# Reshaping a minibinder's interface with ribonuclease H

Target, ribonuclease H: MAGKNFWVICIDYQPKIYEGAWGKNIQDKTKGSQFYRGFTSRIDAEAALNKLRDLDIEHVPAKVRQNVEEKENNLQNGQVIVFTDGSFKNGTGKQAAGWGYYGKYKKNDEINPLEDHGNVKGKGAKQVNGEINAALNAVQAAIDLGLQKVDLYCDFWNLMLWDCGFYESKKEVSKDFVKQMKDLESQIEVHFHWSPGHTGIPYNEKADELAKRGFDEA

Starting binder: QYSHPDLSDGDFFILRIDSDNSDEILKKELRKKVSEYFDDDEVKIIGYNKDRYGVLWVHVILK

Structure prediction before any mutation:
């Protein structure tokens, strides 16, 4: 960790810059964090922090539930709210991961469900591949319906952190996701929202069930 | 755990585990959860801890 003296650390869902070497003080902060990244310069840390500015990382379950209800009640033509999930279990012999999404959209003054499930097959497919494909397929489905904006809820930090550029994409799985998501974002507006546990939101439960069904059918 | 997290060619991942179990059981669940995302030889677990909300965060580098 030589030369990294500036850290963006998200503690209690509040990302801030902290200065110091990778010692006990910084390490203690990262242990309780949601995510973090180290930098050699303050300018780079500030640029990275700025990339998080448009993410919705509200984490209080009652507030997230209220915000989702308000968005549903105020849906306009061309908008969709969708929850995504992946599924994978070791020990089944399957070379696939399940994906699922559930939400609602408005088009031609009608509100309809947006839901589907499936699996992504391939040697070494696991939970990460399910998570990625759930998000990509949900956004593609919105494009296919001719919609203009997706409010996308997920509980896997890496999707929004790669998409906004806070995390670099260095391996095939992350590079492929970013390439595909950026192509989709050239066609539709996507806004990422954090999905905390214990919200009681039916969309989250349905997305989880659909992802598990997708895995089971593989 | 105070592992050095800088694998310059790796991808950093943050995995969320919801668990009410004790610390000893939690280590077994940590390995099980990580194995749902990656094969053991693909990754290095660089740290984990519970936040004040009881959520376990596992910090992993995909090599």
């Amino acid at each position: 960790m030589a030369g990294k003296n500036f850290w963006v650390i998200c503690i209690d869902y509040q990302p801030k810059i902290y200065e110091g070497a990778w010692g006990k003080n910084i390490q203690d902060k990262t242990k309780g964090s949601q995510f973090y990244r180290g930098f050699t310069s303050r300018i780079d840390a500030e640029a990275a922090l700025n990339k998080l500015r448009d993410l919705d990382i509200e984490h209080v379950p009652a507030k997230v539930r209220q915000n989702v209800e308000e968005k549903e009640n105020n849906l306009q033509n061309g908008q969709v709210i969708v929850f995504t999930d992946g599924s994978f279990k070791n020990g089944t012999g399957k070379q696939a991961a399940g994906w699922g999404y559930y939400g609602k959209y408005k088009k031609n003054d009608e509100i309809n469900p947006l839901e589907d499930h499936g699996n992504v097959k391939g040697k070494g497919a696991k939970q990460v591949n399910g998570e990625i494909n759930a998000a990509l397929n949900a956004v593609q489905a919105a494009i296919d319906l001719g919609l203009q904006k997706v409010d996308l809820y997920c509980d896997f930090w890496n999707l929004m952190l790669w998409d906004c550029g806070f995390y670099e994409s260095k391996k095939e799985v992350s590079k492929d996701f970013v390439k595909q998501m950026k192509d989709l974002e050239s066609q539709i507006e996507v806004h990422f929202h954090w999905s905390p546990g214990h919200t009681g939101i039916p969309y989250n439960e349905k997305a989880d069930e659909l992802a598990k069904r997708g895995f089971d059918e593989a | 755990q105070y592992s050095h997290p800088d694998l310059s060619d790796g991808d950093f991942f943050i995995l969320r585990i919801d668990s009410d179990n004790s610390d000893e059981i939690l280590k077994k669940e940590l390995r099980k959860k990580v194995s749902e995302y990656f094969d053991d030889d693909e990754v290095k677990i660089i740290g984990y801890n519970k936040d004040r909300y009881g959520v376990l965060w596992v910090h992993v580098i995909l090599k």

The binder's first strand lies along target Phe156, Trp157 and Asn158, and reaches Lys170 and Lys171. Its helix meets target Lys126 to Val128, while its other strands face target Gln34 and Trp194.

All structures and effects described here are computed predictions, not measurements. Each mutant is made from, and compared with, the current lead, the best binder so far.

## The strands and neighboring loops

The first mutant is Asp9Gln/Ile14Met/Asp51Leu. Binder Asp9 hydrogen-bonds through its backbone to target Lys171, Ile14 rests against target Phe35, Trp157 and Tyr167, and Asp51 hydrogen-bonds to target Gln34. With these mutations, engagement is predicted to be severely impaired. Met14 keeps the same partners, but Gln9 and Leu51 lose their hydrogen bonds. Those losses may matter, though no mutation can be blamed alone.

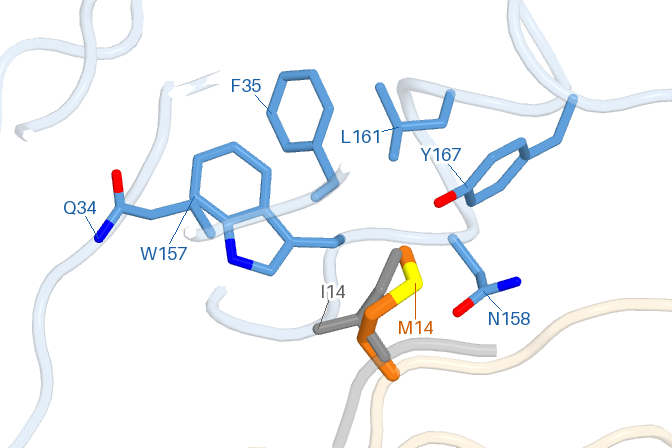
Ile14Met near target Phe35, Trp157 and Tyr167, with the old side chain gray, the new one orange and target residues blue. These views use one predicted model apiece and draw its polar contacts as dashes; only those that persist from model to model count as bonds in the text.

Ser3Asn/Asp6Ala/Phe38Trp alters Asp6, which forms a salt bridge with target Lys4, and two residues that only graze the target. By the model's reckoning, it binds about as well as the current lead. The salt bridge disappears, suggesting it is dispensable in this combination.

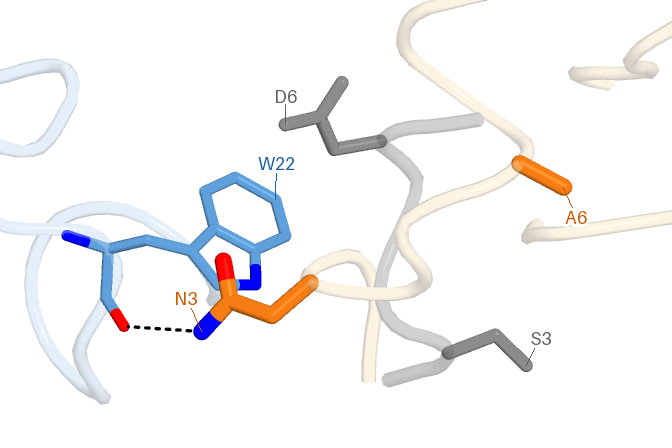
Asp6Ala and Ser3Asn near target Trp22, with the old binder laid onto the new pose.

Trp57Tyr shrinks a third-strand ring that lies against target Gln34, Trp157 and Trp194. The prediction flags little change in affinity. Tyr57 keeps both tryptophan contacts and hydrogen-bonds to target Tyr13, so a smaller ring appears sufficient.

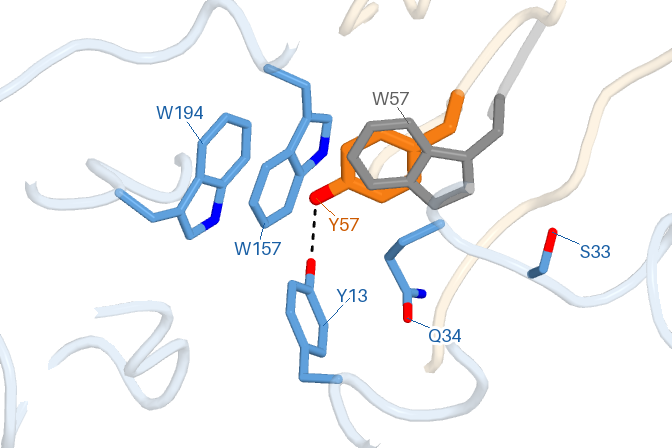
Trp57Tyr among target Tyr13, Gln34, Trp157 and Trp194.

Arg16Ser/Arg52Lys/Trp57Phe changes that ring and two arginines: Arg16 hydrogen-bonds to the backbone of target Ser195, and Arg52 pairs with target Asp12. The combination is predicted to enhance affinity and becomes the current lead.

Ser16 now bonds to the backbone of target Asp155, Phe57 adds target Tyr13 to the old ring's partners, and Lys52 has no lasting contact. Nearby, binder Leu15 reaches target Phe156 and binder Asp18 bonds to target Gly197. The short serine may let the first strand settle closer, but its contribution is not isolated.

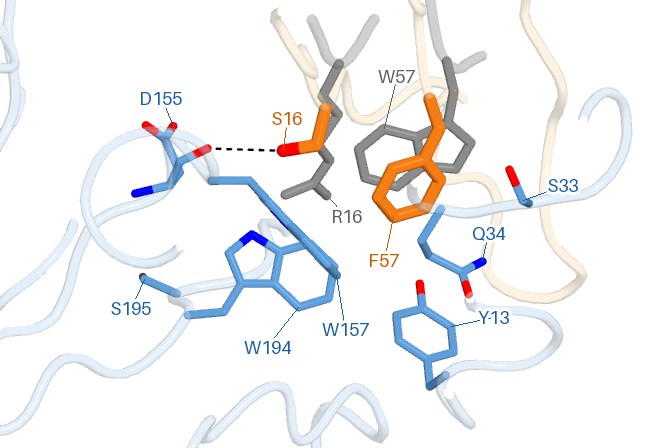
Trp57Phe and Arg16Ser with target Tyr13, Asp155, Trp157 and Trp194.

In Leu7Ala/Gly10Tyr/Asn49Met, the main contact at stake is second-strand Asn49, which hydrogen-bonds to the backbone of target Lys31 and Ser33. The modeled complex seems just as tightly bound. Met49 lies against target Gly32 and Ser33, perhaps replacing hydrogen bonds with packing, while both loop positions remain peripheral.

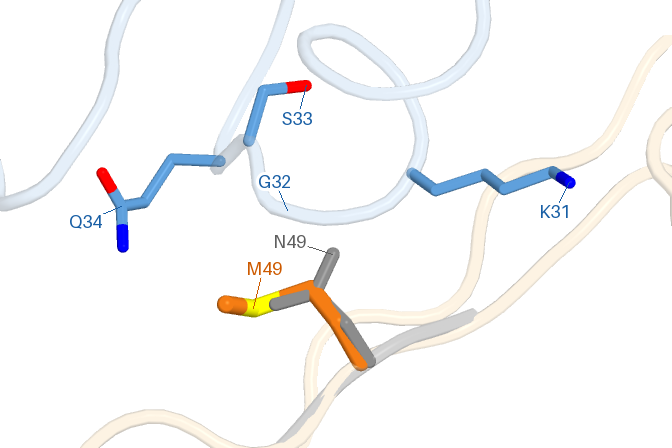
Asn49Met beside target Lys31, Gly32 and Ser33.

Asp9Ser/Ser16Met/Phe38His replaces the serine bonded to target Asp155 and two loop residues with only glancing contacts. The modeled complex suggests much looser binding. Met16 presses against target Phe156 and Trp157, and the bonds to target Asp155 and Gly197 vanish. A long side chain may displace the strand, although His38 could also contribute.

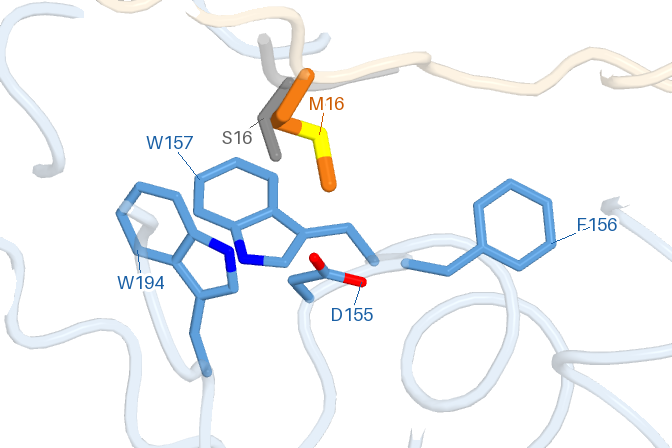
Ser16Met beside target Asp155, Phe156 and Trp157.

## The loops at the rim

Phe38Ser alone changes a residue just past the helix that brushes target Lys126. Engagement is expected to be impaired. Ser38 is similarly peripheral, but binder Ser35 loses its backbone bond to target Asn90, and binder Tyr37 its bond to target Glu131. Since tryptophan was tolerated earlier, a large hydrophobic ring here probably supports the helix end.

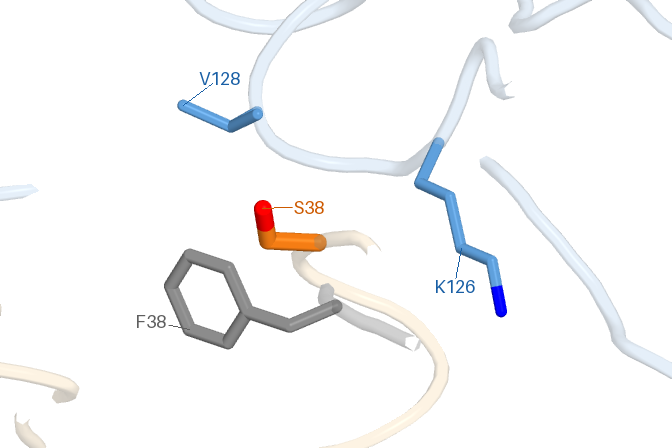
Phe38Ser near target Lys126 and Val128.

Tyr2Trp enlarges a residue that skims target Trp22 and Gln27. The model rates this mutant about level with the current lead. Trp2 nestles against target Trp22, Thr30, Lys31 and Tyr36 and hydrogen-bonds to that threonine, showing that extra contacts need not improve a prediction.

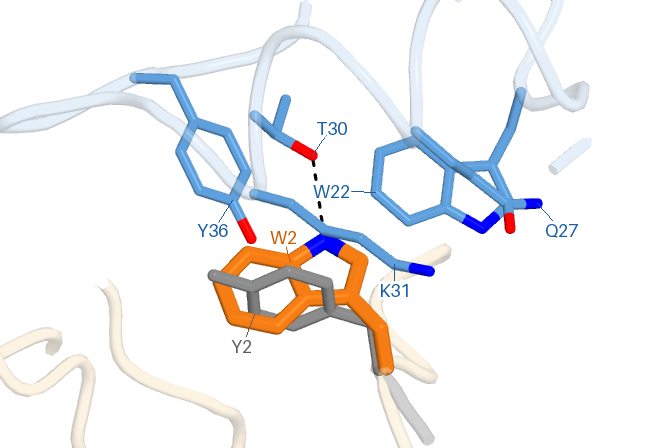
Tyr2Trp among target Trp22, Thr30, Lys31 and Tyr36.

His4Asn replaces a loop residue resting on target Trp22. The prediction points to essentially unchanged affinity. Asn4 keeps the contact, which apparently does not require a ring.

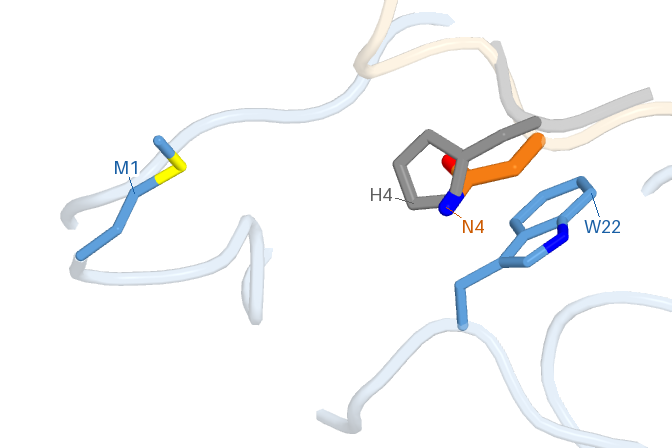
His4Asn near target Met1 and Trp22.

## Hydrophobic contacts of the strands and helix

Pro5Glu/Ile14Val/His59Phe alters a lightly engaged proline, the isoleucine against target Phe35 and Trp157, and a histidine bonded to the backbone of target Ser33 and Gln34. It is predicted to be affinity-neutral. Glu5 has no stable partner, Val14 preserves its contacts, and Phe59 loses the bonds but stays against target Tyr36. Retained packing may be enough.

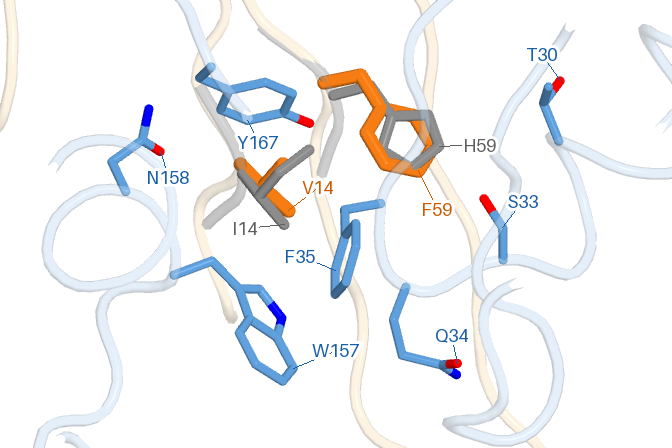
Ile14Val and His59Phe with target Ser33, Gln34, Phe35 and Trp157.

Next is Tyr37Ala/Tyr48Phe/Phe57Tyr. Helix residue Tyr37 contacts target Gln127, Val128 and Phe156 and bonds to target Glu131. Tyr48 grazes target Lys31, and Phe57 sits among the target's aromatic rings. The modeled complex seems more loosely bound. Ala37 hardly reaches the target, Phe48 makes no lasting contact, and Tyr57 bonds to target Tyr13 but leaves both tryptophans. Lost aromatic packing at either 37 or 57 could explain the decline.

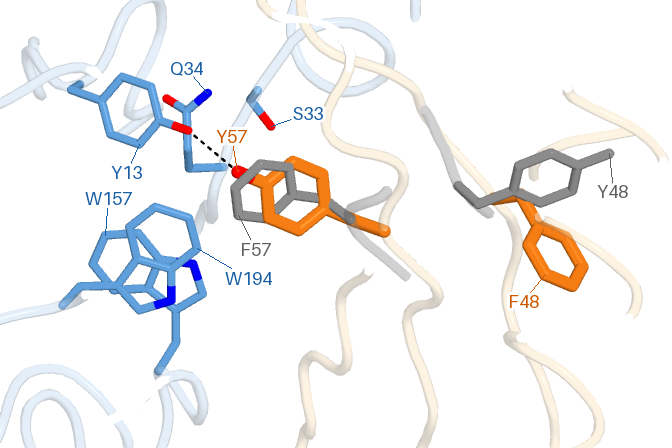
Phe57Tyr and Tyr48Phe with target Tyr13, Gln34, Trp157 and Trp194.

His4Phe/Phe12Val/Phe13Thr changes the histidine on target Trp22 and two first-strand rings: Phe12 against target Tyr36 and Tyr167, and Phe13 against target Phe156, Asn158 and Trp162. Modeling suggests that this loosens binding. The binder shifts, all three positions disengage, and binder Asp11 loses its bonds to target Lys170 and Lys171. One or both rings probably anchor the strand.

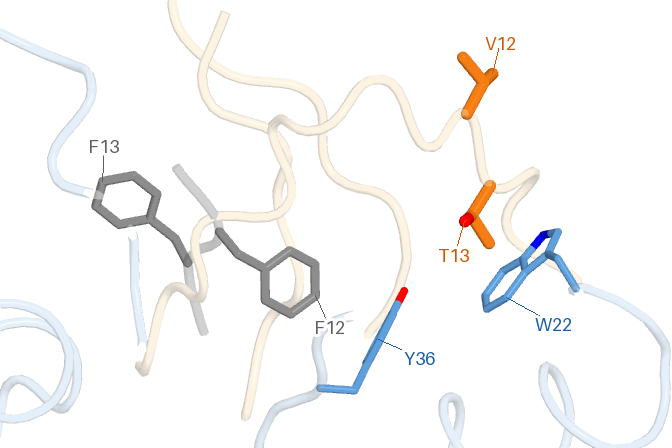
Phe13Thr and Phe12Val with target Trp22 and Tyr36, the old binder laid onto the new pose.

Tyr2Phe/Glu36Lys/Phe57Tyr revisits peripheral Tyr2 and well-packed Phe57, and reverses the charge of Glu36, whose backbone bonds to that of target Gln127. Engagement is predicted to suffer. Lys36 keeps that bond and Tyr57 bonds to target Tyr13, but binder Ser16 and Asp18 lose their hydrogen bonds. The previous Phe57Tyr mutant loses these too, so the hydroxyl may disturb this lead, although tyrosine was tolerated in the starting binder.

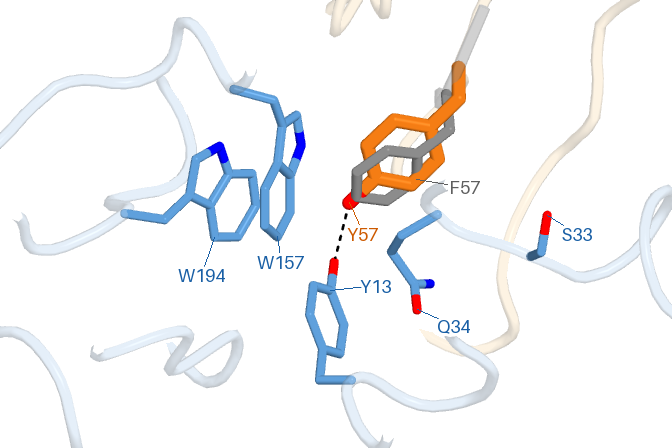
Phe57Tyr among target Tyr13, Gln34, Trp157 and Trp194.

Tyr2His/Phe12Gly/Glu36Asp alters the same peripheral tyrosine, removes the ring against target Tyr36 and Tyr167, and shortens the acid beside target Gln127. By the model's estimate, it roughly matches the current lead. Gly12 keeps its backbone bond to target Asn158, Asp36 gains a bond to target Asn90, and the loop before the first strand finds new contacts. These may compensate, but the result hints that Phe13 matters more than Phe12.

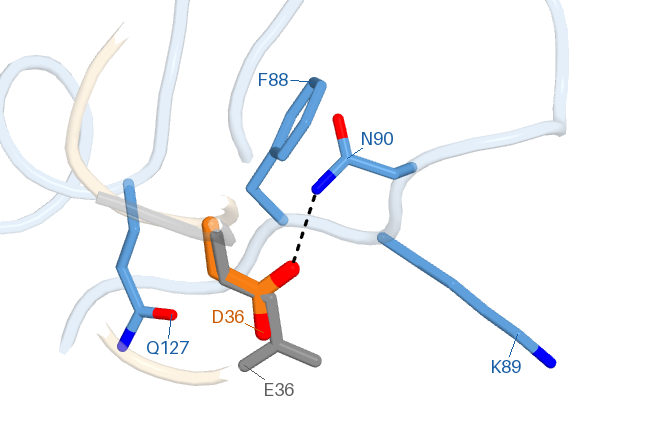
Glu36Asp near target Phe88, Asn90 and Gln127.

## Along the first strand

Asp11Glu lengthens an acid that hydrogen-bonds to target Ser174 and the backbone of target Lys170 and Lys171. The prediction flags an affinity gain, and this mutant becomes the current lead. Glu11 keeps those bonds and also reaches target Trp162. Its extra methylene probably adds packing while leaving the carboxylate well placed.

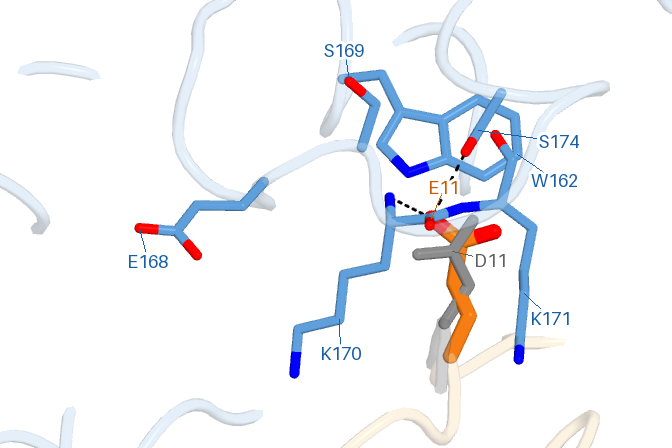
Asp11Glu with target Trp162, Lys170, Lys171 and Ser174.

Ile14Val, now on its own, trims the side chain against target Phe35 and Trp157. Its computed effect on affinity is neutral. Val14 keeps both contacts and the backbone bond to target Asn158, so the missing carbon seems unnecessary.

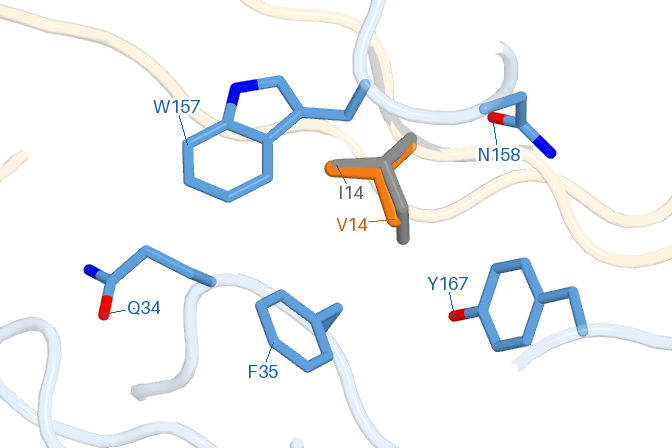
Ile14Val beside target Phe35, Trp157 and Asn158.

Leu7Ile/Ile14Val/Leu26Val combines that trim with changes to a loop leucine and a helix leucine, neither in steady contact with the target. The modeled complex seems about as tightly bound. Val14 also touches target Tyr167, Ile7 brushes target Lys170, and Val26 stays off the interface, consistent with conservative changes having little effect.

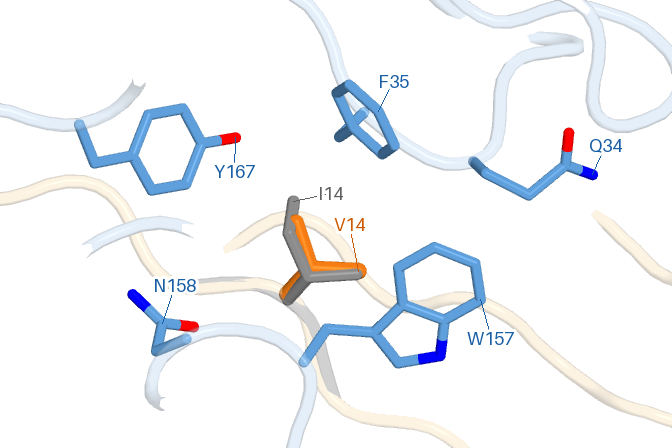
Ile14Val beside target Phe35, Trp157 and Tyr167.

## The whole interface

The best design carries Asp11Glu/Arg16Ser/Arg52Lys/Trp57Phe. It is predicted to bind far better than the starting binder, with a confidently modeled interface.

Final binder: QYSHPDLSDGEFFILSIDSDNSDEILKKELRKKVSEYFDDDEVKIIGYNKDKYGVLFVHVILK

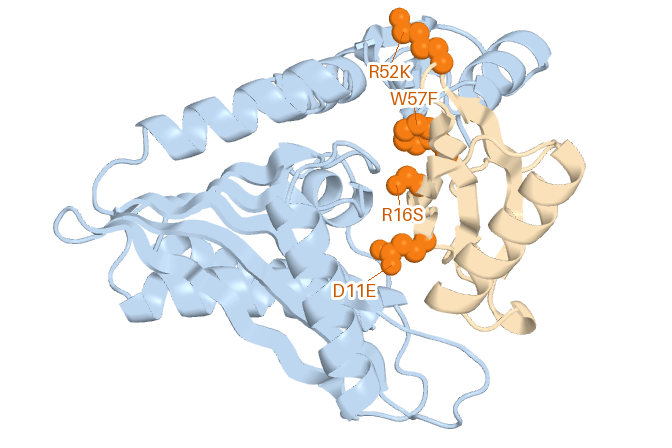
The final complex, with the target pale blue, the binder pale orange and side chains that differ from the start as orange spheres.

The predictions favor a closely fitted first strand: glutamate at 11 for the target's Lys170 loop and Trp162, phenylalanine at 13 against target Phe156, and isoleucine or valine at 14 against target Phe35 and Trp157. They also favor small, polar serine at 16 and phenylalanine at 57 beside target Trp194, although these arrive together with Lys52. At the helix end, they favor keeping binder Tyr37 against target Val128 and Glu131, backed by a large hydrophobic ring at 38.

The clearest change to avoid is serine at 38. Combined mutations also argue against methionine at 16, small residues at 13 or 37, tyrosine in place of Phe57, and the Asp9Gln/Ile14Met/Asp51Leu set. Extra contacts at the binder's N-terminus bring no predicted benefit.